Designing a minibinder against a MarR family regulator

A tryptophan on one of the target's helices was the most distinctive residue of this site. The target was a MarR family transcriptional regulator from a Rhodospirillaceae bacterium, and the binder was a 70-residue minibinder. All structures and outcomes here came from computational prediction rather than measurement, and real binding may differ.

Target sequence: MTAILPDHIGWQLWQASRKWTETFVSRLQVSGYPEITFALANVLGNLDRRAGVRQTLIAERCGLTKQAVGQFLANLENAELVERISDPEDGRAQLVRYTTRGEKFLEIADRIKKEIESEYAEVIGQRNMTLLKQMTAQLAARG

Starting binder: DEYSEILMRFLNALLNALSKAKTQEELREVYKEFVKLAKEVFKDPRELQNAEDKVLFYASRHGYNPDDDQ

Structure prediction before any mutation:
Amino acid sequence: MTAILPDHIGWQLWQASRKWTETFVSRLQVSGYPEITFALANVLGNLDRRAGVRQTLIAERCGLTKQAVGQFLANLENAELVERISDPEDGRAQLVRYTTRGEKFLEIADRIKKEIESEYAEVIGQRNMTLLKQMTAQLAARG
Amino acid sequence: DEYSEILMRFLNALLNALSKAKTQEELREVYKEFVKLAKEVFKDPRELQNAEDKVLFYASRHGYNPDDDQ
């Protein structure tokens, strides 16, 4: 067995993304949200900041089935990060929106994201960090 | 650290198994297998919940529908 790790761009991107996610989730947990997981943070980030959103649109944004999103939303509701309200345009439908605790979570999450990005810039340099963001955005847009 | 490496190996195995699954039955079997594995591997409740959420998250991205478990 060799000690050589895989050296292709797909592995490198996966490794970097995984470590970013572990850092992000860990810092959210120690910042007052011990219940948060990667999946919950992902779903939570796909609501609208100012208005309620249908569960089906959240599922589409996350790339998840409606049923899986429903389970994650129930957990977020139990954590008091989101709430359901009746859709004023269709009383049979429900919208999901942030609670006050959910809005505070977003502020803390935004701060942590900026902190991690600054730490990355200290490792690779600000110019390289800017280029990395541009290049990964270009690659993501082509899919 | 040790948790980060264990999680990496767990996720690699999960994603590889999901990439081979073609049917809801196969996706369900992968889902069940990895929930069981998560409970054996991750003893800290927070780490376990994170892993179980990742199993549902990635299985759902591959088309797994949990309501089909009737």

That tryptophan, W14, lay against the binder's first helix along with target R18 and E22. The binder's third helix ran from target T37 and F38 to L64 and F72, and the loop after it met target Q67. Each candidate carried one substitution and was compared with the incumbent, the best design up to that point.

Candidate 1. F57->V replaced a ring in the binder's third helix that nestled among target F38, A39, N42, L64 and F72. Compared with the incumbent, it produced much looser predicted binding. No reliable bound arrangement emerged. Valine was probably too short to fill this largely hydrophobic pocket.

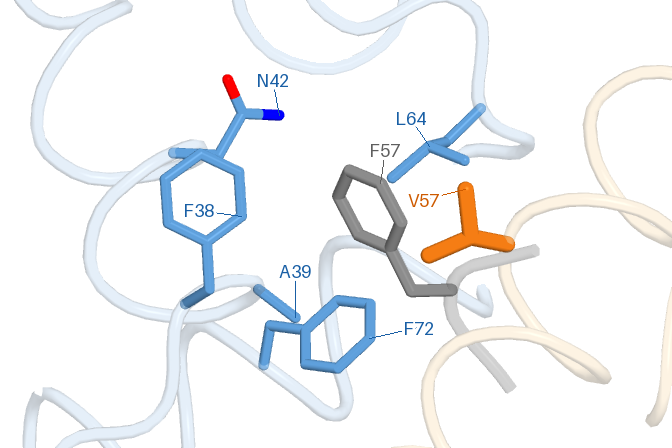
F57->V beside target F38, A39, N42, L64 and F72, with the old side chain gray, the new one orange and target residues blue. The close-ups each come from a single predicted structure, whose polar contacts are dashed; the text follows the consensus of the predictions, so the two can differ.

Candidate 2. D67->T altered a binder loop residue that rested against target Q67. It rendered the binder neither more nor less potent in the prediction. Threonine kept no consistent hold on the target, while binder E5 picked up target M1. The aspartate's contact appeared dispensable.

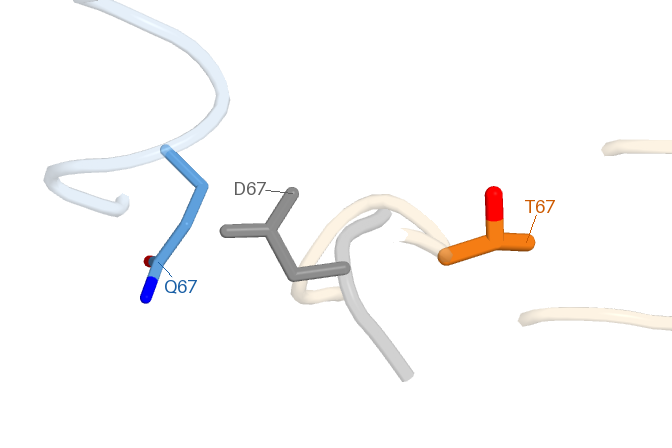
D67->T near target Q67.

Candidate 3. N50->E changed a third-helix residue that lay against target T37 and hydrogen-bonded to the backbone of F38. The variant was expected to bind more strongly than the incumbent, and it was carried forward. Glutamate made the same contacts, so these alone did not explain the gain. A charged carboxylate may have been a better acceptor for the backbone NH.

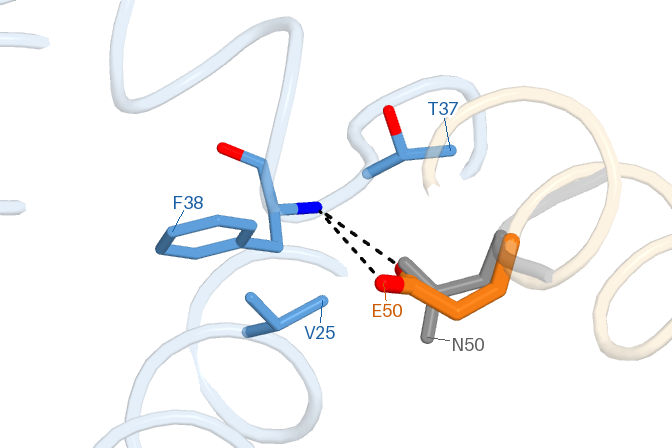
N50->E with target V25, T37 and F38.

Candidate 4. K54->P substituted a third-helix lysine that only grazed target F38. Adding it to the binder made modelled binding far weaker. The complex could not be placed with confidence. Proline lacks the backbone NH that a helix needs, and it probably distorted the segment carrying binder D53, L56 and F57.

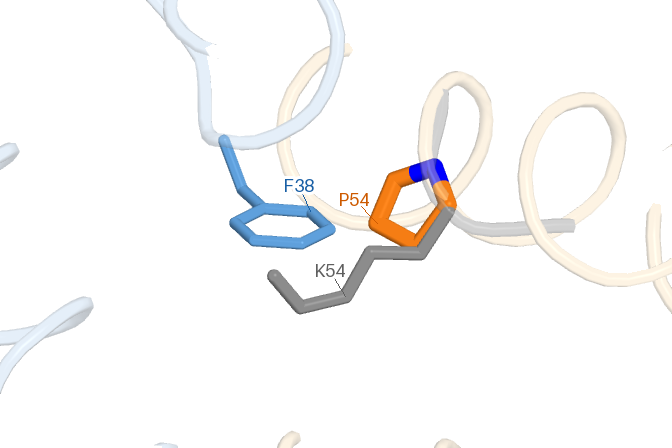
K54->P next to target F38.

Candidate 5. N65->E changed a binder loop residue that touched target Q67. The computed verdict was improved binding, and this candidate became the incumbent. Glutamate reached target T65 as well as Q67, and binder R61 gained contact with target L64. The longer side chain may have helped seat this end of the binder.

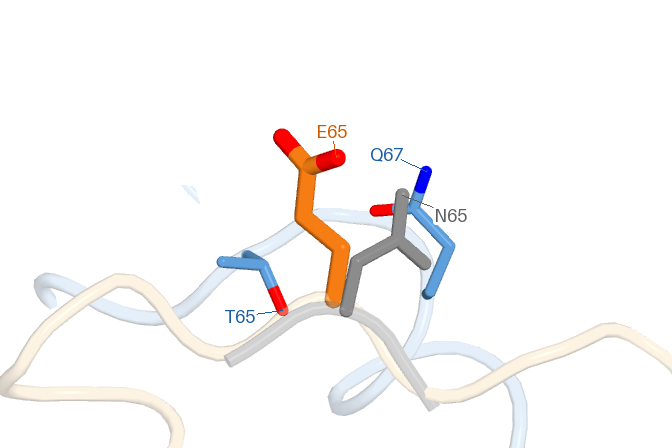
N65->E with target T65 and Q67.

Candidate 6. S60->Y replaced a serine late in the third helix that sat against target L64 and hydrogen-bonded to both the backbone and side chain of T65. It produced far looser predicted binding than the incumbent. No trustworthy docked structure resulted. The ring was probably too bulky for so close an approach and unable to reproduce serine's short-range hydrogen bonds.

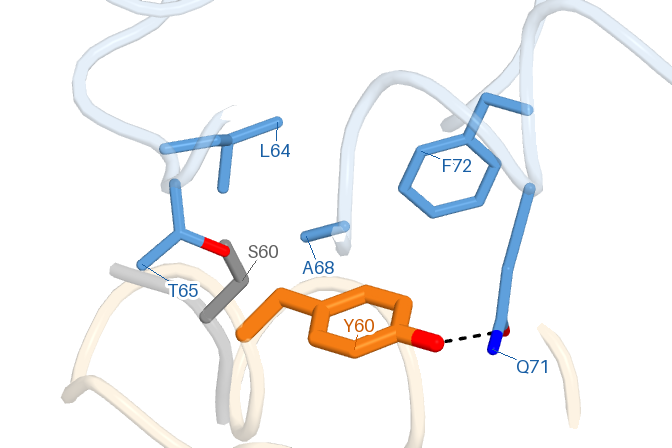
S60->Y among target L64, T65, A68, Q71 and F72.

Candidate 7. M8->N exchanged a first-helix methionine that leaned on target W11 and R18. It left the binder's modelled potency about where it was. Asparagine gave up W11, stayed against R18 and hydrogen-bonded to W14 and R18. The polar contacts may have compensated for the lost nonpolar surface.

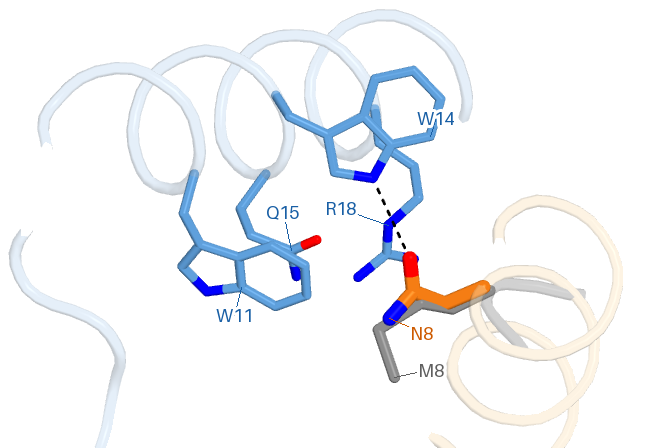
M8->N facing target W11, W14, Q15 and R18.

Candidate 8. E50->G removed the binder side chain that lay on target T37 and bonded to the F38 backbone. The variant was predicted to bind more weakly than the incumbent. Glycine hardly reached T37 and lost the hydrogen bond, which probably outweighed the contacts gained by binder L7 with target E22 and binder K54 with target F38. Glycine also tends to destabilize helices.

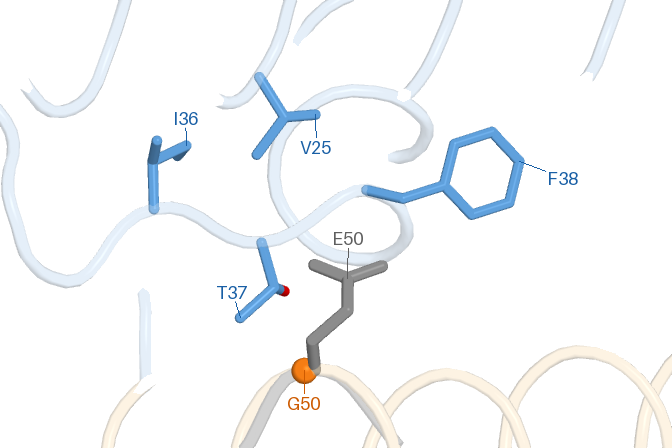
E50->G near target V25, I36, T37 and F38.

Candidate 9. L56->S altered a third-helix leucine that packed against target A68, Q71 and F72. With it, binding was expected to be much weaker. The prediction did not settle on a credible complex. A small polar side chain presumably left this mostly nonpolar patch uncovered.

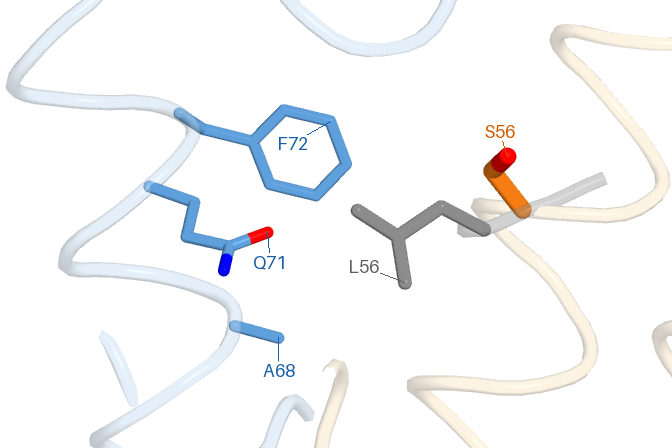
L56->S opposite target A68, Q71 and F72.

Candidate 10. L11->D put a charge in place of a first-helix leucine that rested on target W14. The predicted verdict was essentially unchanged binding. Aspartate only brushed W14, while binder K54 gained contact with target F38 and binder P66 lost target A68. Close packing on the tryptophan from this position seemed to matter little.

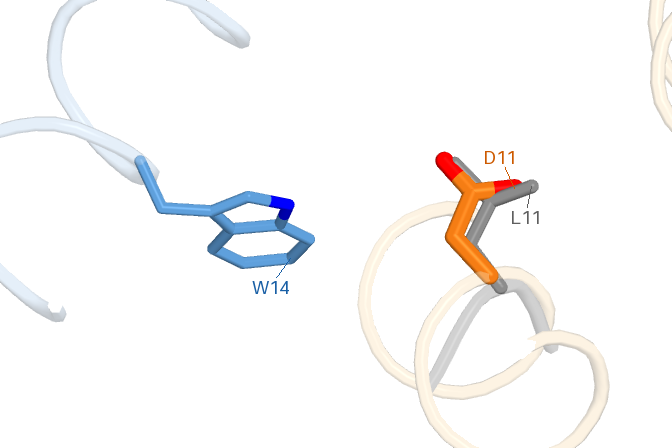
L11->D beside target W14.

Candidate 11. K54->I replaced the binder lysine, which in the incumbent just skimmed target T21 and F38. It produced roughly equivalent modelled binding. Isoleucine made only a glancing contact with target R18, binder S4 lost its hydrogen bonds to R18, and binder M8 left target W11. Neither lysine nor isoleucine appeared to contribute much here.

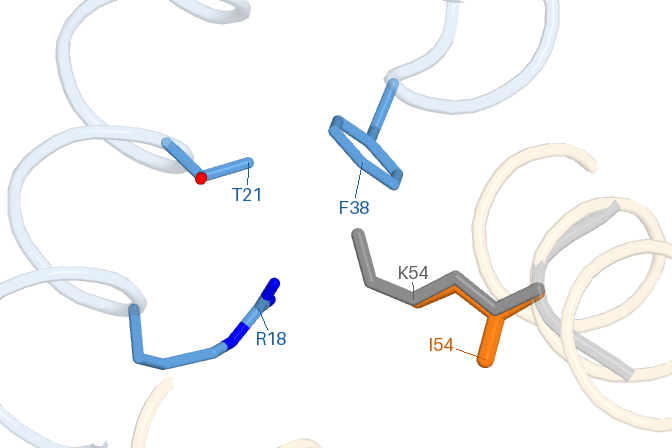
K54->I with target R18, T21 and F38.

Candidate 12. Y64->R changed a binder loop residue whose backbone hydrogen-bonded to target T65. It rendered the binder far less potent in the prediction. Arginine lay against target G63 and L64 and bonded to the L64 backbone, but binder E65 lost target T65 and Q67, and binder P66 also lost Q67. The new contacts apparently came at the cost of the loop's seating.

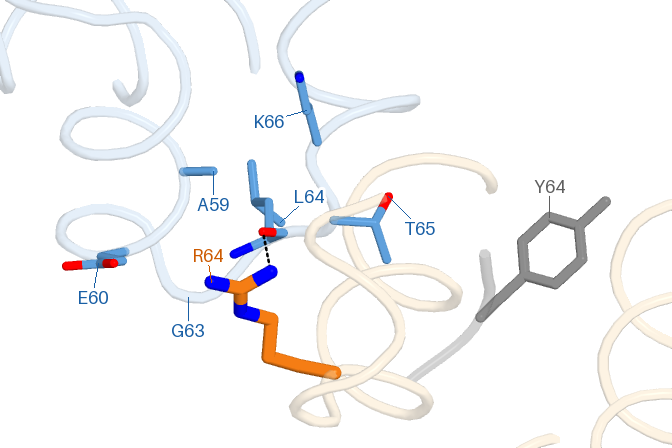
Y64->R near target G63, L64, T65 and K66, with the old binder laid onto the new pose.

Candidate 13. E50->Q swapped the binder glutamate at target T37 and the F38 backbone for its neutral counterpart. The variant was expected to show weaker binding than the incumbent. Glutamine kept both the packing and the hydrogen bond. Since the two side chains are nearly the same size, the negative charge was the likely source of glutamate's advantage.

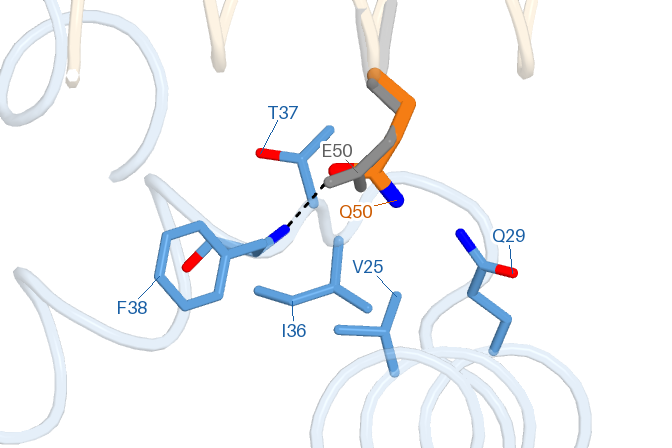
E50->Q with target V25, Q29, I36, T37 and F38.

Candidate 14. D53->N neutralized a third-helix aspartate that hydrogen-bonded to target T37 and packed against T37 and F72. Adding it made computed binding far weaker. No dependable pose was found. Asparagine has almost the same shape but trades an acceptor oxygen for a donor group, which suggested that the site needed the carboxylate itself.

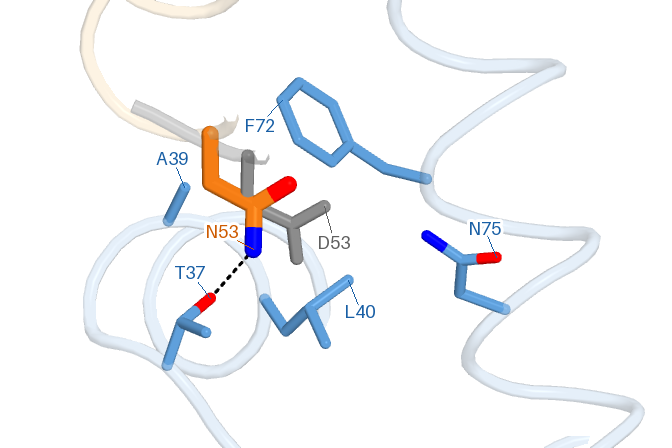
D53->N among target T37, A39, L40, F72 and N75.

Candidate 15. L56->M gave the binder a more flexible hydrophobic residue where leucine had covered target A68, Q71 and F72. The modelled verdict was reduced binding. Methionine kept A68 and F72 but lost Q71, and binder R61 came away from target L64. The penalty was smaller than with serine, suggesting that nonpolar bulk mattered and that leucine's branched shape fitted better.

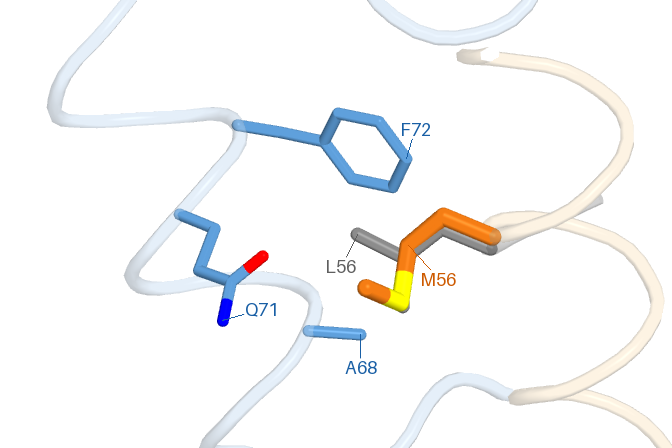
L56->M opposite target A68, Q71 and F72.

Candidate 16. R61->K changed a third-helix arginine that hydrogen-bonded to the backbone of target C62 and touched L64. It produced predicted binding equivalent to the incumbent's. Lysine preserved both interactions. Either long, positively charged donor seemed able to serve the backbone carbonyl.

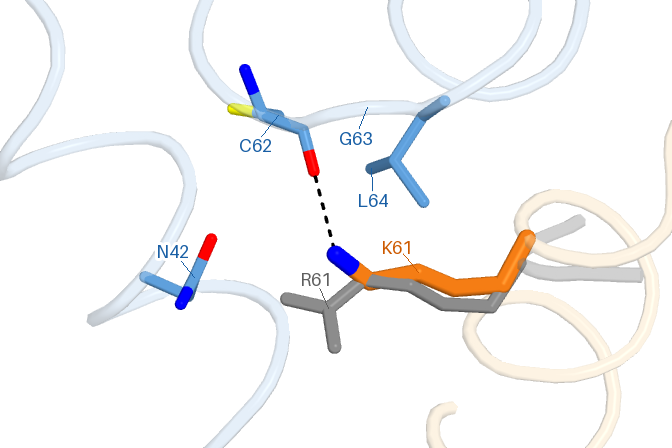
R61->K near target N42, C62, G63 and L64.

Candidate 17. F57->Y added a hydroxyl to the binder ring lodged among target F38, A39, N42, L64 and F72. It made the binder no more and no less potent in the model. Tyrosine retained these neighbours except F72. Set beside the valine result, this suggested that the pocket needed a large ring and could accommodate a polar tip.

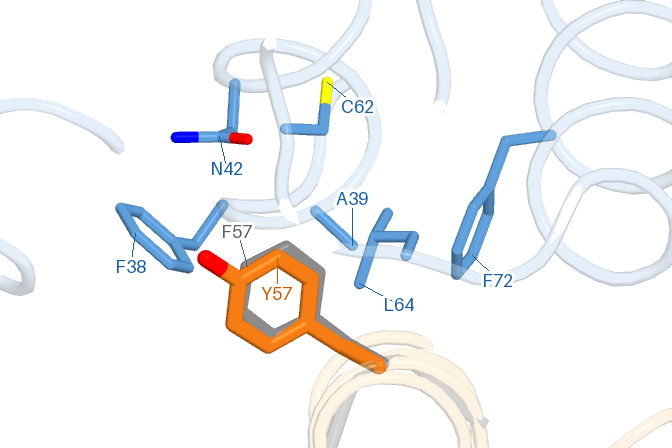
F57->Y among target F38, A39, N42, C62, L64 and F72.

Candidate 18. K54->E reversed the charge of the binder residue that lightly touched target T21 and F38. The variant was predicted to bind more strongly and took over as the incumbent. Glutamate formed a salt bridge with target R18 and packed against F38. In the first helix, M8 gained target Q15 and L11 gained R18, while S4 lost its hydrogen bonds to R18. The charge pairing was the probable cause, since merely removing the positive charge with isoleucine had not helped.

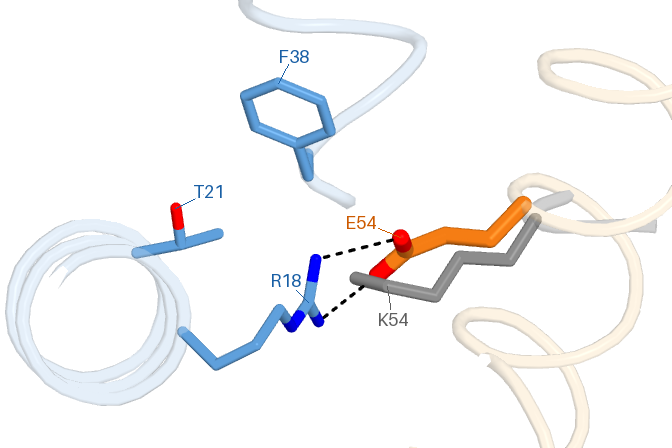
K54->E with target R18, T21 and F38.

Candidate 19. E50->S shortened the binder side chain that met target T37 and the F38 backbone. With this substitution, binding was expected to be weaker. Serine still touched T37 but made no hydrogen bond to F38, and binder M8 lost contact with target R18. It probably lacked both the reach and the charge of glutamate.

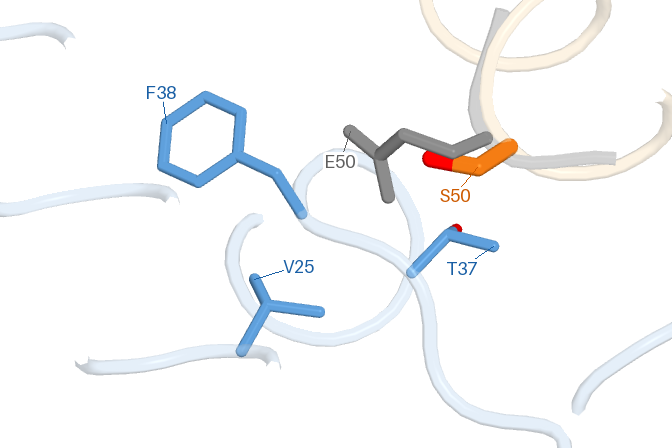
E50->S near target V25, T37 and F38.

The best design overall was candidate 18, which combined N50->E, N65->E and K54->E. It was predicted to bind far better than the starting binder, with a confidently modelled interface.

Final binder: DEYSEILMRFLNALLNALSKAKTQEELREVYKEFVKLAKEVFKDPRELQEAEDEVLFYASRHGYEPDDDQ

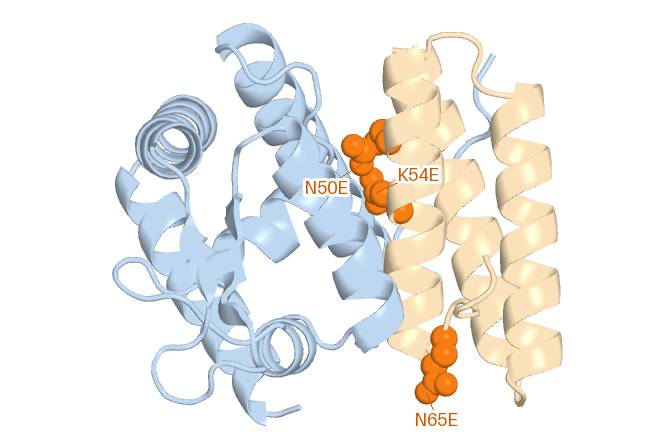
The whole final complex, with the target pale blue, the binder pale orange and the side chains that differ from the start as orange spheres.

The predictions favored an interface carried by the binder's third helix and the loop after it. Its hydrophobic centre called for an aromatic ring at binder position 57, in the pocket lined by target F38, L64 and F72, and for leucine at binder 56, over target A68, Q71 and F72. Around that centre they favored acidic binder residues: E50 at the target's F38 backbone, D53 at T37, E54 at R18, and E65 at T65 and Q67. They also favored keeping the binder's small S60 against target T65 and its Y64 in the loop, with either arginine or lysine at 61 for the target's C62 backbone. Binder positions 8 and 11, near target W14, and position 67 in the loop each tolerated the one substitution tried.

The changes to avoid in the binder, according to these predictions, were small side chains at 56 or 57, neutral replacements for the acids at 50 and 53, a bulky ring at 60, arginine at 64, and proline within the third helix.